# Fitting a minibinder to a DUF427 protein

Our starting design is a 72-residue minibinder that rests two helices and several loops against a DUF427 domain-containing protein from Rhodobacterales.

Target sequence: MDHAITLRKAGGTWTLRAGGAVLAESTTALELTEKNAPPQIYFPCRDVAMALLEPSNHTSHCDHKGTAHYFSIITKSTKLANVASGYANPTEALAAIKDHVTFQTSDQVTVERI

Starting binder: QRAFRRFRIPASVLQSGMSFEELLEYFAAQGLNMDQRLLRRMTKDDLIEFLGFTDEEADAFLRLMARLARRQ

Predicted structure:
């Protein structure tokens, strides 16, 4: 049996802050949970400042999710490489994350429920 | 992969007075199709760091946003 992945409405209002700026805020974010990994918050693209996300040539593949396409955040003073990703063609089980992006948290990238 | 993109509006244009819709159209012509809720939350440092505004442009933008908020 393949690894179980749970996708649910995250509930509440979630924000994405990068380098101090709020670049996403959503009441309709999704939470993806899977064994041995922290939960990931998926923001619908309509709630994200997508113009400030620069598409990257980097991709990754997961048999359970599909092929992830990555985005960087490039500012005047810094580059946050490949910090955002999403699935253009997710697996059927995870169809709901289509047109959503998730962010890798770090010192400069914070995902919070407010 | 592209270098830092600038989404600037000259201070003289901002000072000429514009509606919020005109402001969004000006940004959209440069490729910035960003939710106005997120734009309203940008600080001066954010405008400079993420959109490439000069100091004068950021000050003019914030004055315009404050004026537009009072009309609503």
């Amino acid at each position: 049996m393949d690894h179980a992945i749970t996708l649910r409405k995250a509930g509440g209002t979630w924000t994405l802050r990068a380098g101090g700026a709020v670049l996403a805020e959503s009441t309709t974010a999704l939470e993806l949970t899977e064994k041995n990994a922290p939960p990931q918050i998926y923001f619908p693209c309509r709630d994200v400042a997508m113009a400030l996300l620069e598409p990257s040539n980097h991709t990754s593949h997961c048999d359970h999710k599909g092929t992830a396409h990555y985005f960087s955040i490039i500012t005047k003073s810094t580059k946050l490489a490949n910090v955002a990703s999403g699935y253009a063609n997710p697996t059927e089980a995870l169809a709901a994350i289509k047109d959503h992006v998730t962010f890798q948290t770090s010192d400069q990238v914070t995902v919070e429920r407010i | 992969q592209r270098a830092f993109r600038r989404f600037r509006i000259p201070a003289s244009v901002l000072q000429s007075g514009m509606s919020f819709e005109e402001l969004l159209e000006y940004f959209a012509a440069q490729g910035l199709n960003m939710d106005q809720r997120l734009l309203r939350r940008m600080t001066k440092d954010d405008l400079i760091e993420f959109l490439g505004f000069t100091d004068e442009e950021a000050d003019a933008f914030l004055r315009l946003m404050a004026r537009l908020a009072r009309r609503q």

Every structure here is computed, and every gain or loss is likewise an estimate rather than a measurement.

On the binder's third helix, F50 lies against target A21, L23, L52, I73 and T75, while E49 hydrogen-bonds to the target's T75–S77 loop. From the second helix, L38 covers target L23, A24 and A49, and R37 and R41 form salt bridges with target D47 and E25, respectively. Near the binder's N-terminus, F4 rests on target I74–K76.

Substitutions always refer to the binder. We compare each candidate with the baseline, the best design so far.

## 1. R2Y/R37I/E49M

R2Y/R37I/E49M is predicted to be severely damaging. No reliable placement emerges, so we can only reason from the old contacts. The candidate gives up salt bridges to target E54 and D47, along with the carboxylate that hydrogen-bonds to target T75 and S77.

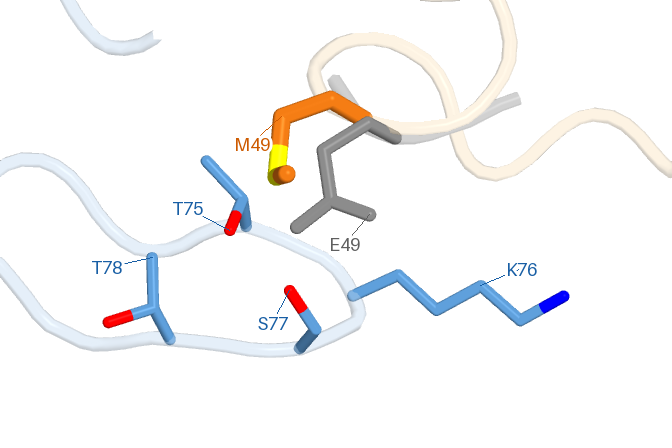
E49M laid onto the baseline pose beside target T75–T78, with the old side chain gray, the new one orange and target residues blue. Each close-up shows one of several predicted models, with close polar atoms joined by dashes; the discussion ignores those that don't recur across predictions.

## 2. L32E/E49M/F50H/L51I

With L32E/E49M/F50H/L51I, predicted binding is far worse, and the pose is uncertain. Besides removing that carboxylate again, it puts a smaller, more polar ring into the largely hydrophobic patch around target L23 and L52. Either could matter, as could the other substitutions.

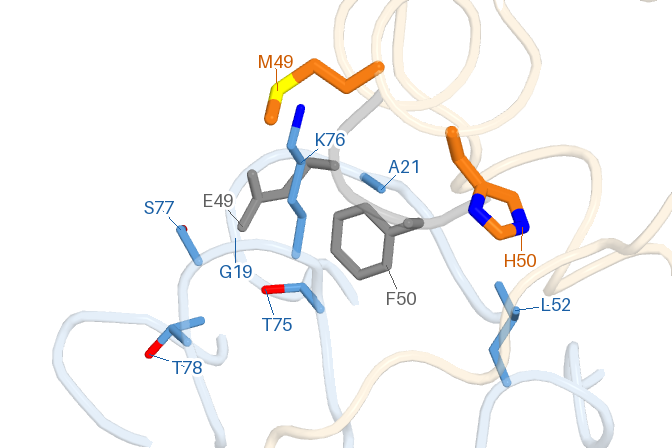
F50H and E49M laid onto the baseline pose, near target A21, L52 and T75–T78.

## 3. R2Y/M42E/F50H

R2Y/M42E/F50H is also predicted to bind much worse. Binder E49 is intact, yet no dependable pose is found. Along with losing the phenyl ring and the bridge to target E54, this candidate places a charge where methionine grazed target L52, plausibly a poor match.

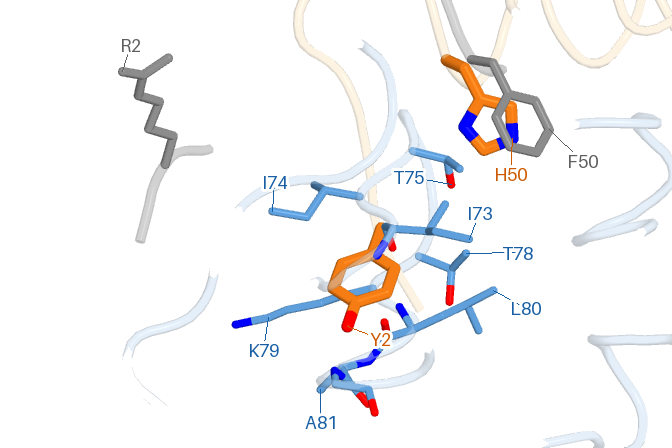
F50H and R2Y laid onto the baseline pose, with target I73–T75 and T78–N82.

## 4. F4A/D35E/D46Y/E49F

For F4A/D35E/D46Y/E49F, we see a large predicted loss and no trustworthy pose. Alanine offers little to cover target I74–K76, and phenylalanine cannot reproduce glutamate's side-chain hydrogen bonds. The same target loop may thus lose support from two directions.

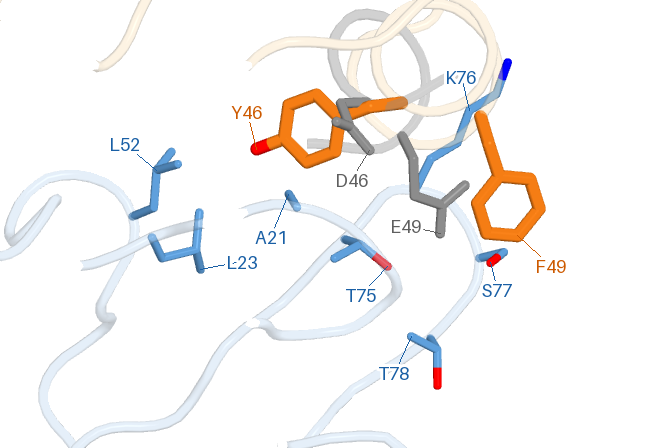
E49F and D46Y laid onto the baseline pose, near target A21, L23, L52 and T75–T78.

## 5. F4A/R37L/R41A/F50M

F4A/R37L/R41A/F50M is predicted to be very damaging, again with its placement unresolved. Two interface aromatic rings disappear, together with the arginines that pair with target D47 and E25. Any relief from removing binder R41's charge near target R17 appears insufficient.

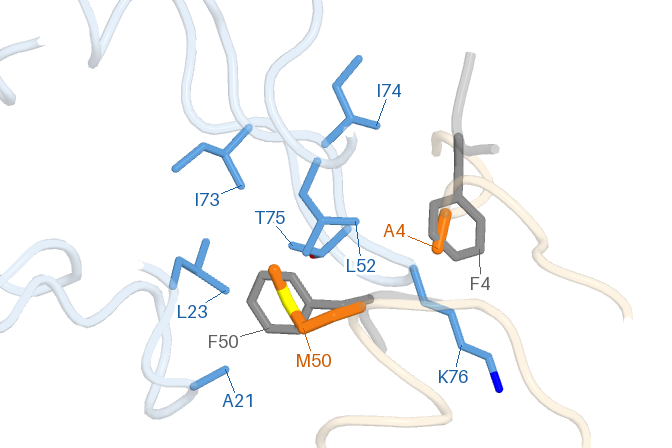
F50M and F4A, with target A21, L23, L52 and I73–K76.

## 6. G31Y/D35E/R37Y/E49T

The prediction for G31Y/D35E/R37Y/E49T is far worse binding, without a credible pose. Threonine can hydrogen-bond, but may be too short to replace glutamate at target T75 and S77. The bridge to target D47 goes too, and a bulky ring replaces a loop glycine beside target A51.

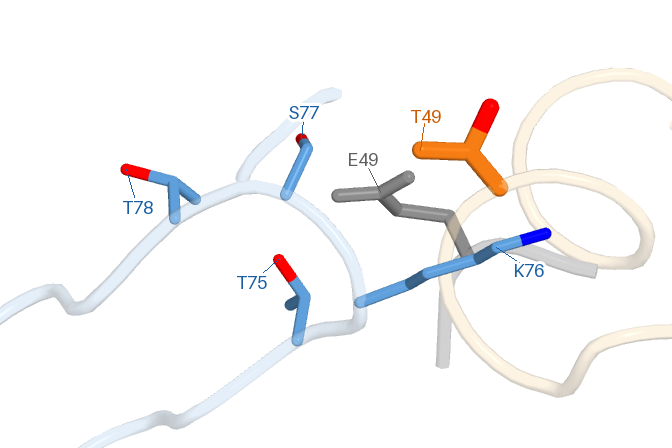
E49T laid onto the baseline pose beside target T75–T78.

## 7. Q1H/F7Y/L32P/F50I

Q1H/F7Y/L32P/F50I is predicted to bind worse. Here we have a pose to examine. Isoleucine keeps target A21 and T75 but lets go of L23, L52 and I73, suggesting that hydrophobicity alone cannot replace the ring. Binder Y7 gains packing against target A51, but H1 and P32 make no lasting contact, and binder M34 leaves target A49 and L52.

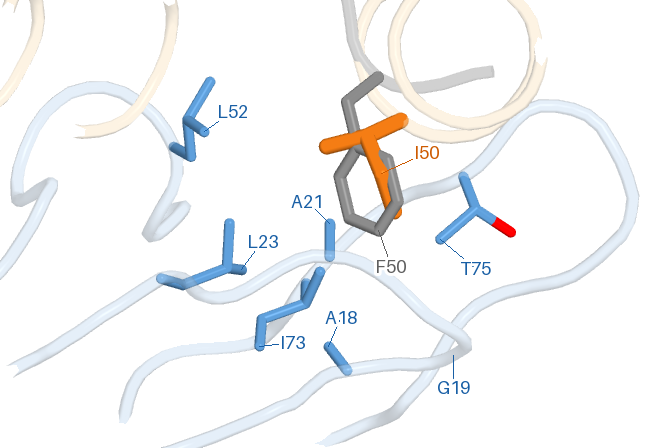
F50I among target A18, G19, A21, L23, L52, I73 and T75.

## 8. A3S/F4M/L32N

A3S/F4M/L32N comes out as damaging in the prediction. Methionine fails to hold target I74–K76 as phenylalanine did. Binder S3 still only brushes target I74, and N32 settles against target A51. The lost aromatic contact is the likeliest explanation, though it is not tested alone.

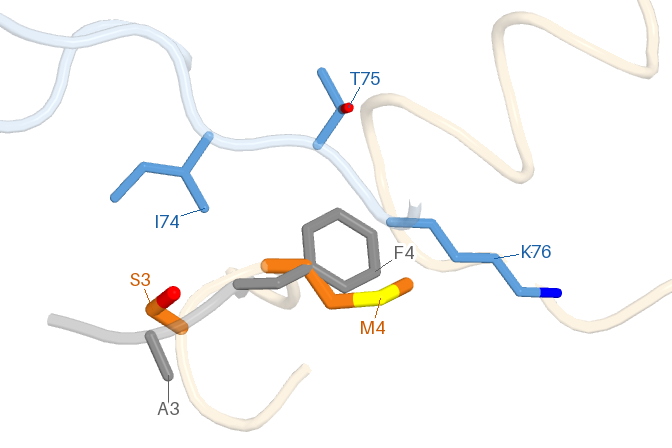
F4M and A3S beside target I74–K76.

## 9. F4N/D46M/F50H

F4N/D46M/F50H lowers predicted binding. The pose shifts and new hydrogen bonds appear: binder N4 reaches the backbone of target S77, and H50 the backbones of A18 and I74. Binder M46 meets target L23 and L52. However, the packing from position 4 is gone, binder L38 loses target L23, and binder R37 approaches the like-charged target R46. The new bonds seemingly cannot repay those costs.

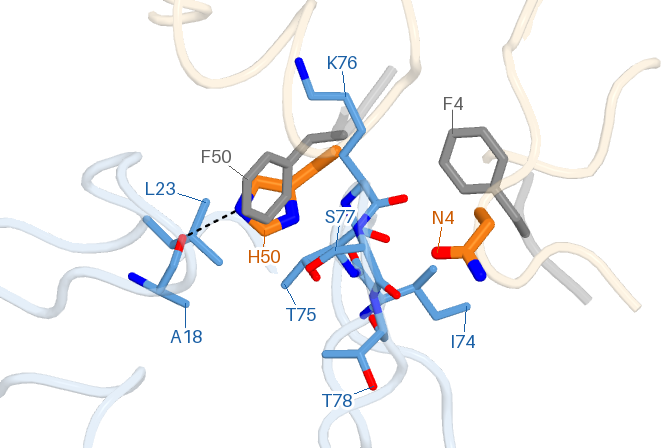
F50H and F4N, with target A18, L23 and I74–T78.

## 10. R2L/A3W/D46V/L51W

We get a steep predicted decline from R2L/A3W/D46V/L51W. Leucine forfeits the bridge to target E54, valine only skims target A21 and L52, and neither tryptophan finds a new partner. As the pose moves, binder F4 loses target I74 and binder M34 loses target A49 and L52. The added bulk may disturb the fit.

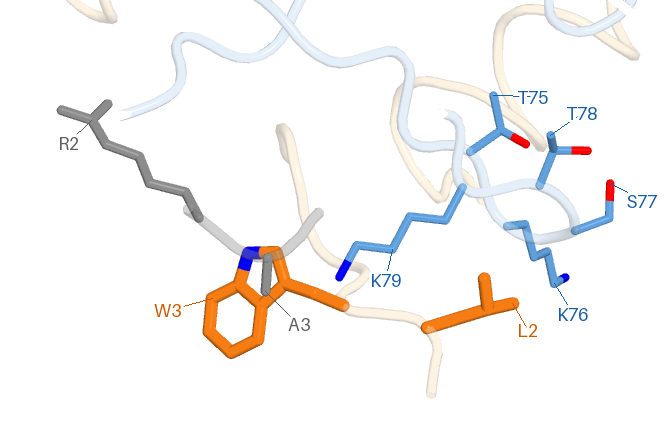
R2L and A3W near target T75–K79, with the old binder laid onto the new pose.

## 11. A3N/F4M/L38V/E49R

A3N/F4M/L38V/E49R is expected to bind far worse, and its placement is unclear. Arginine reverses the charge next to target K76, which could cause repulsion. Valine shortens the side chain covering target L23, A24 and A49, and the ring at binder position 4 is missing again.

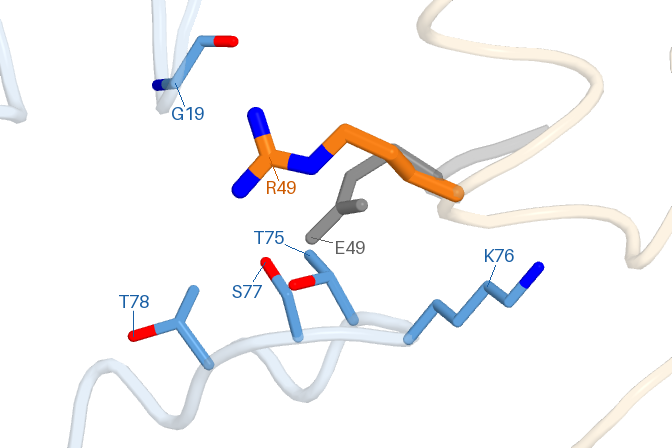
E49R laid onto the baseline pose, near target G19 and T75–T78.

## 12. D35Y/L38M/E49H

D35Y/L38M/E49H is predicted to be strongly damaging. In a shifted pose, binder Y35 contacts target A49, and M38 extends along target V22–E25. Histidine keeps the backbone hydrogen bond with target K76 but loses glutamate's bonds to T75 and S77. That loss may outweigh the fresh packing.

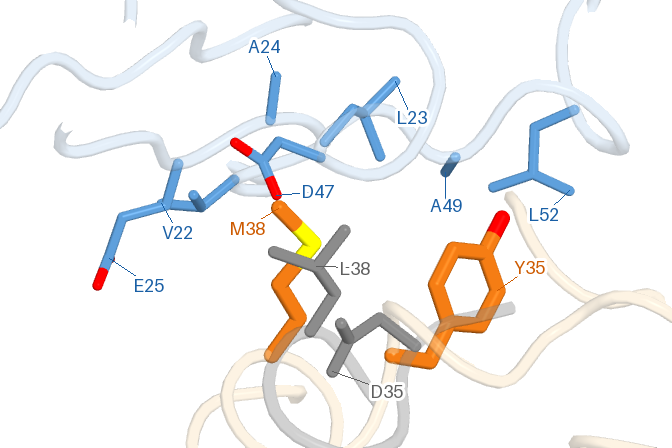
L38M and D35Y, with target V22–E25, D47, A49 and L52.

## 13. F7Y/N33D/D35P

F7Y/N33D/D35P is predicted to be advantageous, and all three substitutions enter the baseline. Where aspartate merely grazed target R46, proline now nestles against D47 and V48. Binder D33 forms a backbone-to-backbone hydrogen bond with target A51, while Y7 stays peripheral.

Proline may stiffen this loop while removing a negative charge near target D47, although we cannot credit it alone. The gain comes despite binder M34 losing target L52, L38 losing target A49, and R6 approaching the like-charged target K76.

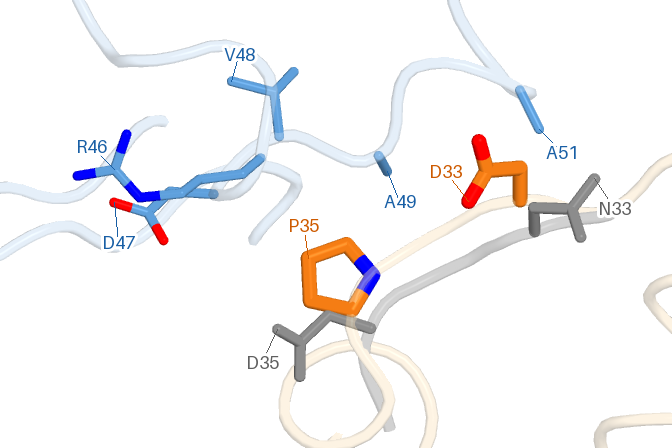
D35P and N33D beside target R46–A49 and A51.

## 14. Q1E/L32Y/R37M

Against this new baseline, Q1E/L32Y/R37M is predicted to bind worse. Binder E1 turns a hydrogen bond with target K79 into a salt bridge, and Y32 rests against target A51. But binder R37 had been bridging target E25 and D47 and hydrogen-bonding to the E25 backbone. Methionine hardly reaches E25, probably making this a losing trade.

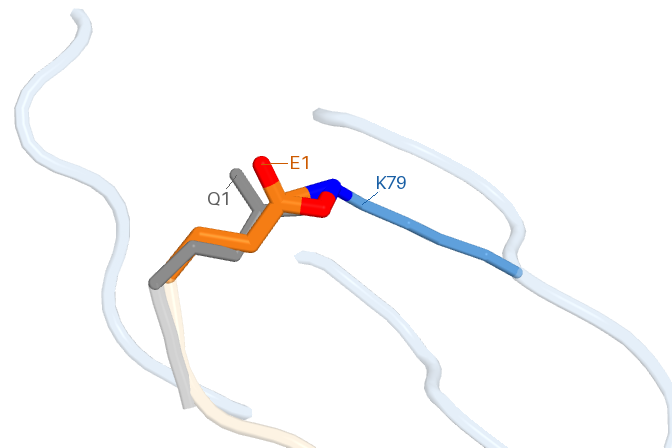
Q1E beside target K79.

## 15. R6H/P35K/R37L/E49D

Predicted binding also falls with R6H/P35K/R37L/E49D. Aspartate preserves the hydrogen bonds to target T75 and S77, though with less packing, and histidine removes the like-charge contact with target K76. Lysine bridges to target D47 but surrenders proline's packing, while leucine touches target E25 without arginine's polar bonds. These losses may explain the decline.

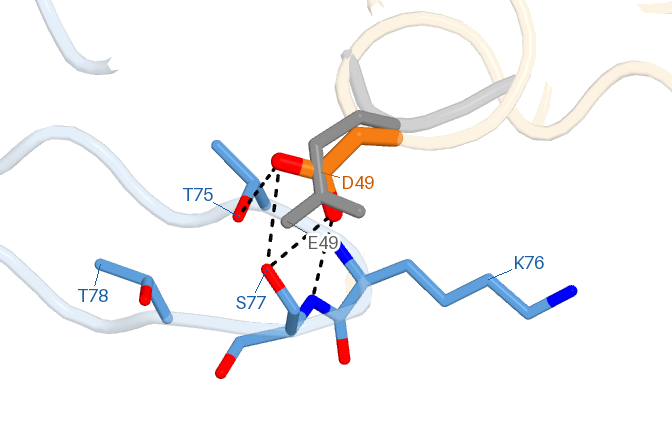
E49D beside target T75–T78.

## 16. A3G/L14A/M34L/Q36R

A3G/L14A/M34L/Q36R is predicted to bind better, and we carry all four forward. The substituted residues' contacts do not explain why: binder L34 keeps target A49, G3 still brushes target I74, and A14 and R36 make no persistent contact.

The visible change is at binder Q1, which trades its hydrogen bond with target K79 for packing against T75 and bonds to the backbones of K76 and S77. Binder R2 releases target E54. Glycine's flexibility might allow this rearrangement, but that is an inference.

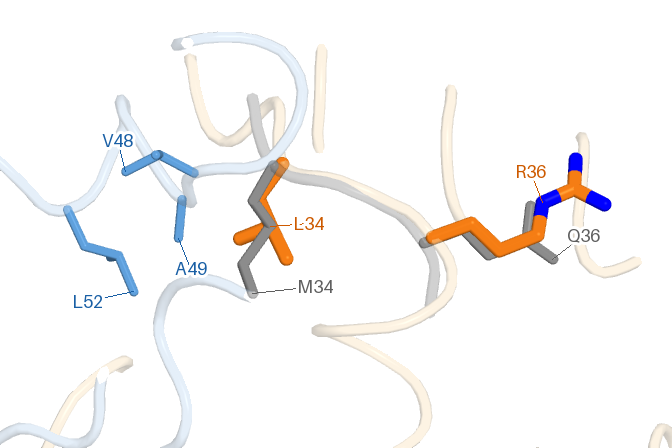
M34L and Q36R, with target V48, A49 and L52.

## The resulting design and what the target wants

The best design overall is candidate 16, carrying A3G/F7Y/L14A/N33D/M34L/D35P/Q36R. It is predicted to bind better than the start, and its modelled interface is confident.

Final binder: QRGFRRYRIPASVAQSGMSFEELLEYFAAQGLDLPRRLLRRMTKDDLIEFLGFTDEEADAFLRLMARLARRQ

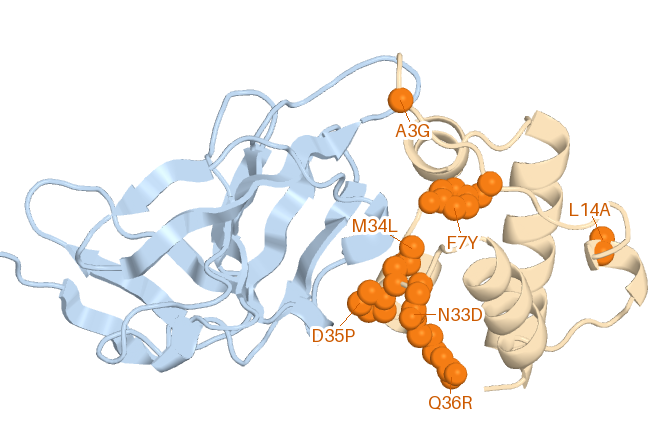
The whole final complex, with the target pale blue, the binder pale orange and side chains that differ from the start as orange spheres.

Because substitutions always came in groups, our conclusions about single positions remain inferences. The predictions favor phenylalanine at binder position 50, against target A21, L23, L52 and T75, and again at position 4, over target I74–K76. They favor glutamate at binder position 49, hydrogen-bonding to target T75 and S77, with binder Q1 engaging the same loop.

Around target D47–A49, they favor compact nonpolar side chains: binder L34, P35 and L38, the last also covering target L23 and A24. Binder R41 supplies a positive partner for target E25, and D46 and L51 flank the hydrophobic patch. Every candidate replacing binder R37 fares worse in the predictions, although it is not among the final design's main contacts.

What the predictions discourage is giving up either phenylalanine, removing the carboxylate at position 49, or adding bulk and polar bonds at the expense of existing packing. They favor keeping those central contacts and adjusting the binder loops around them.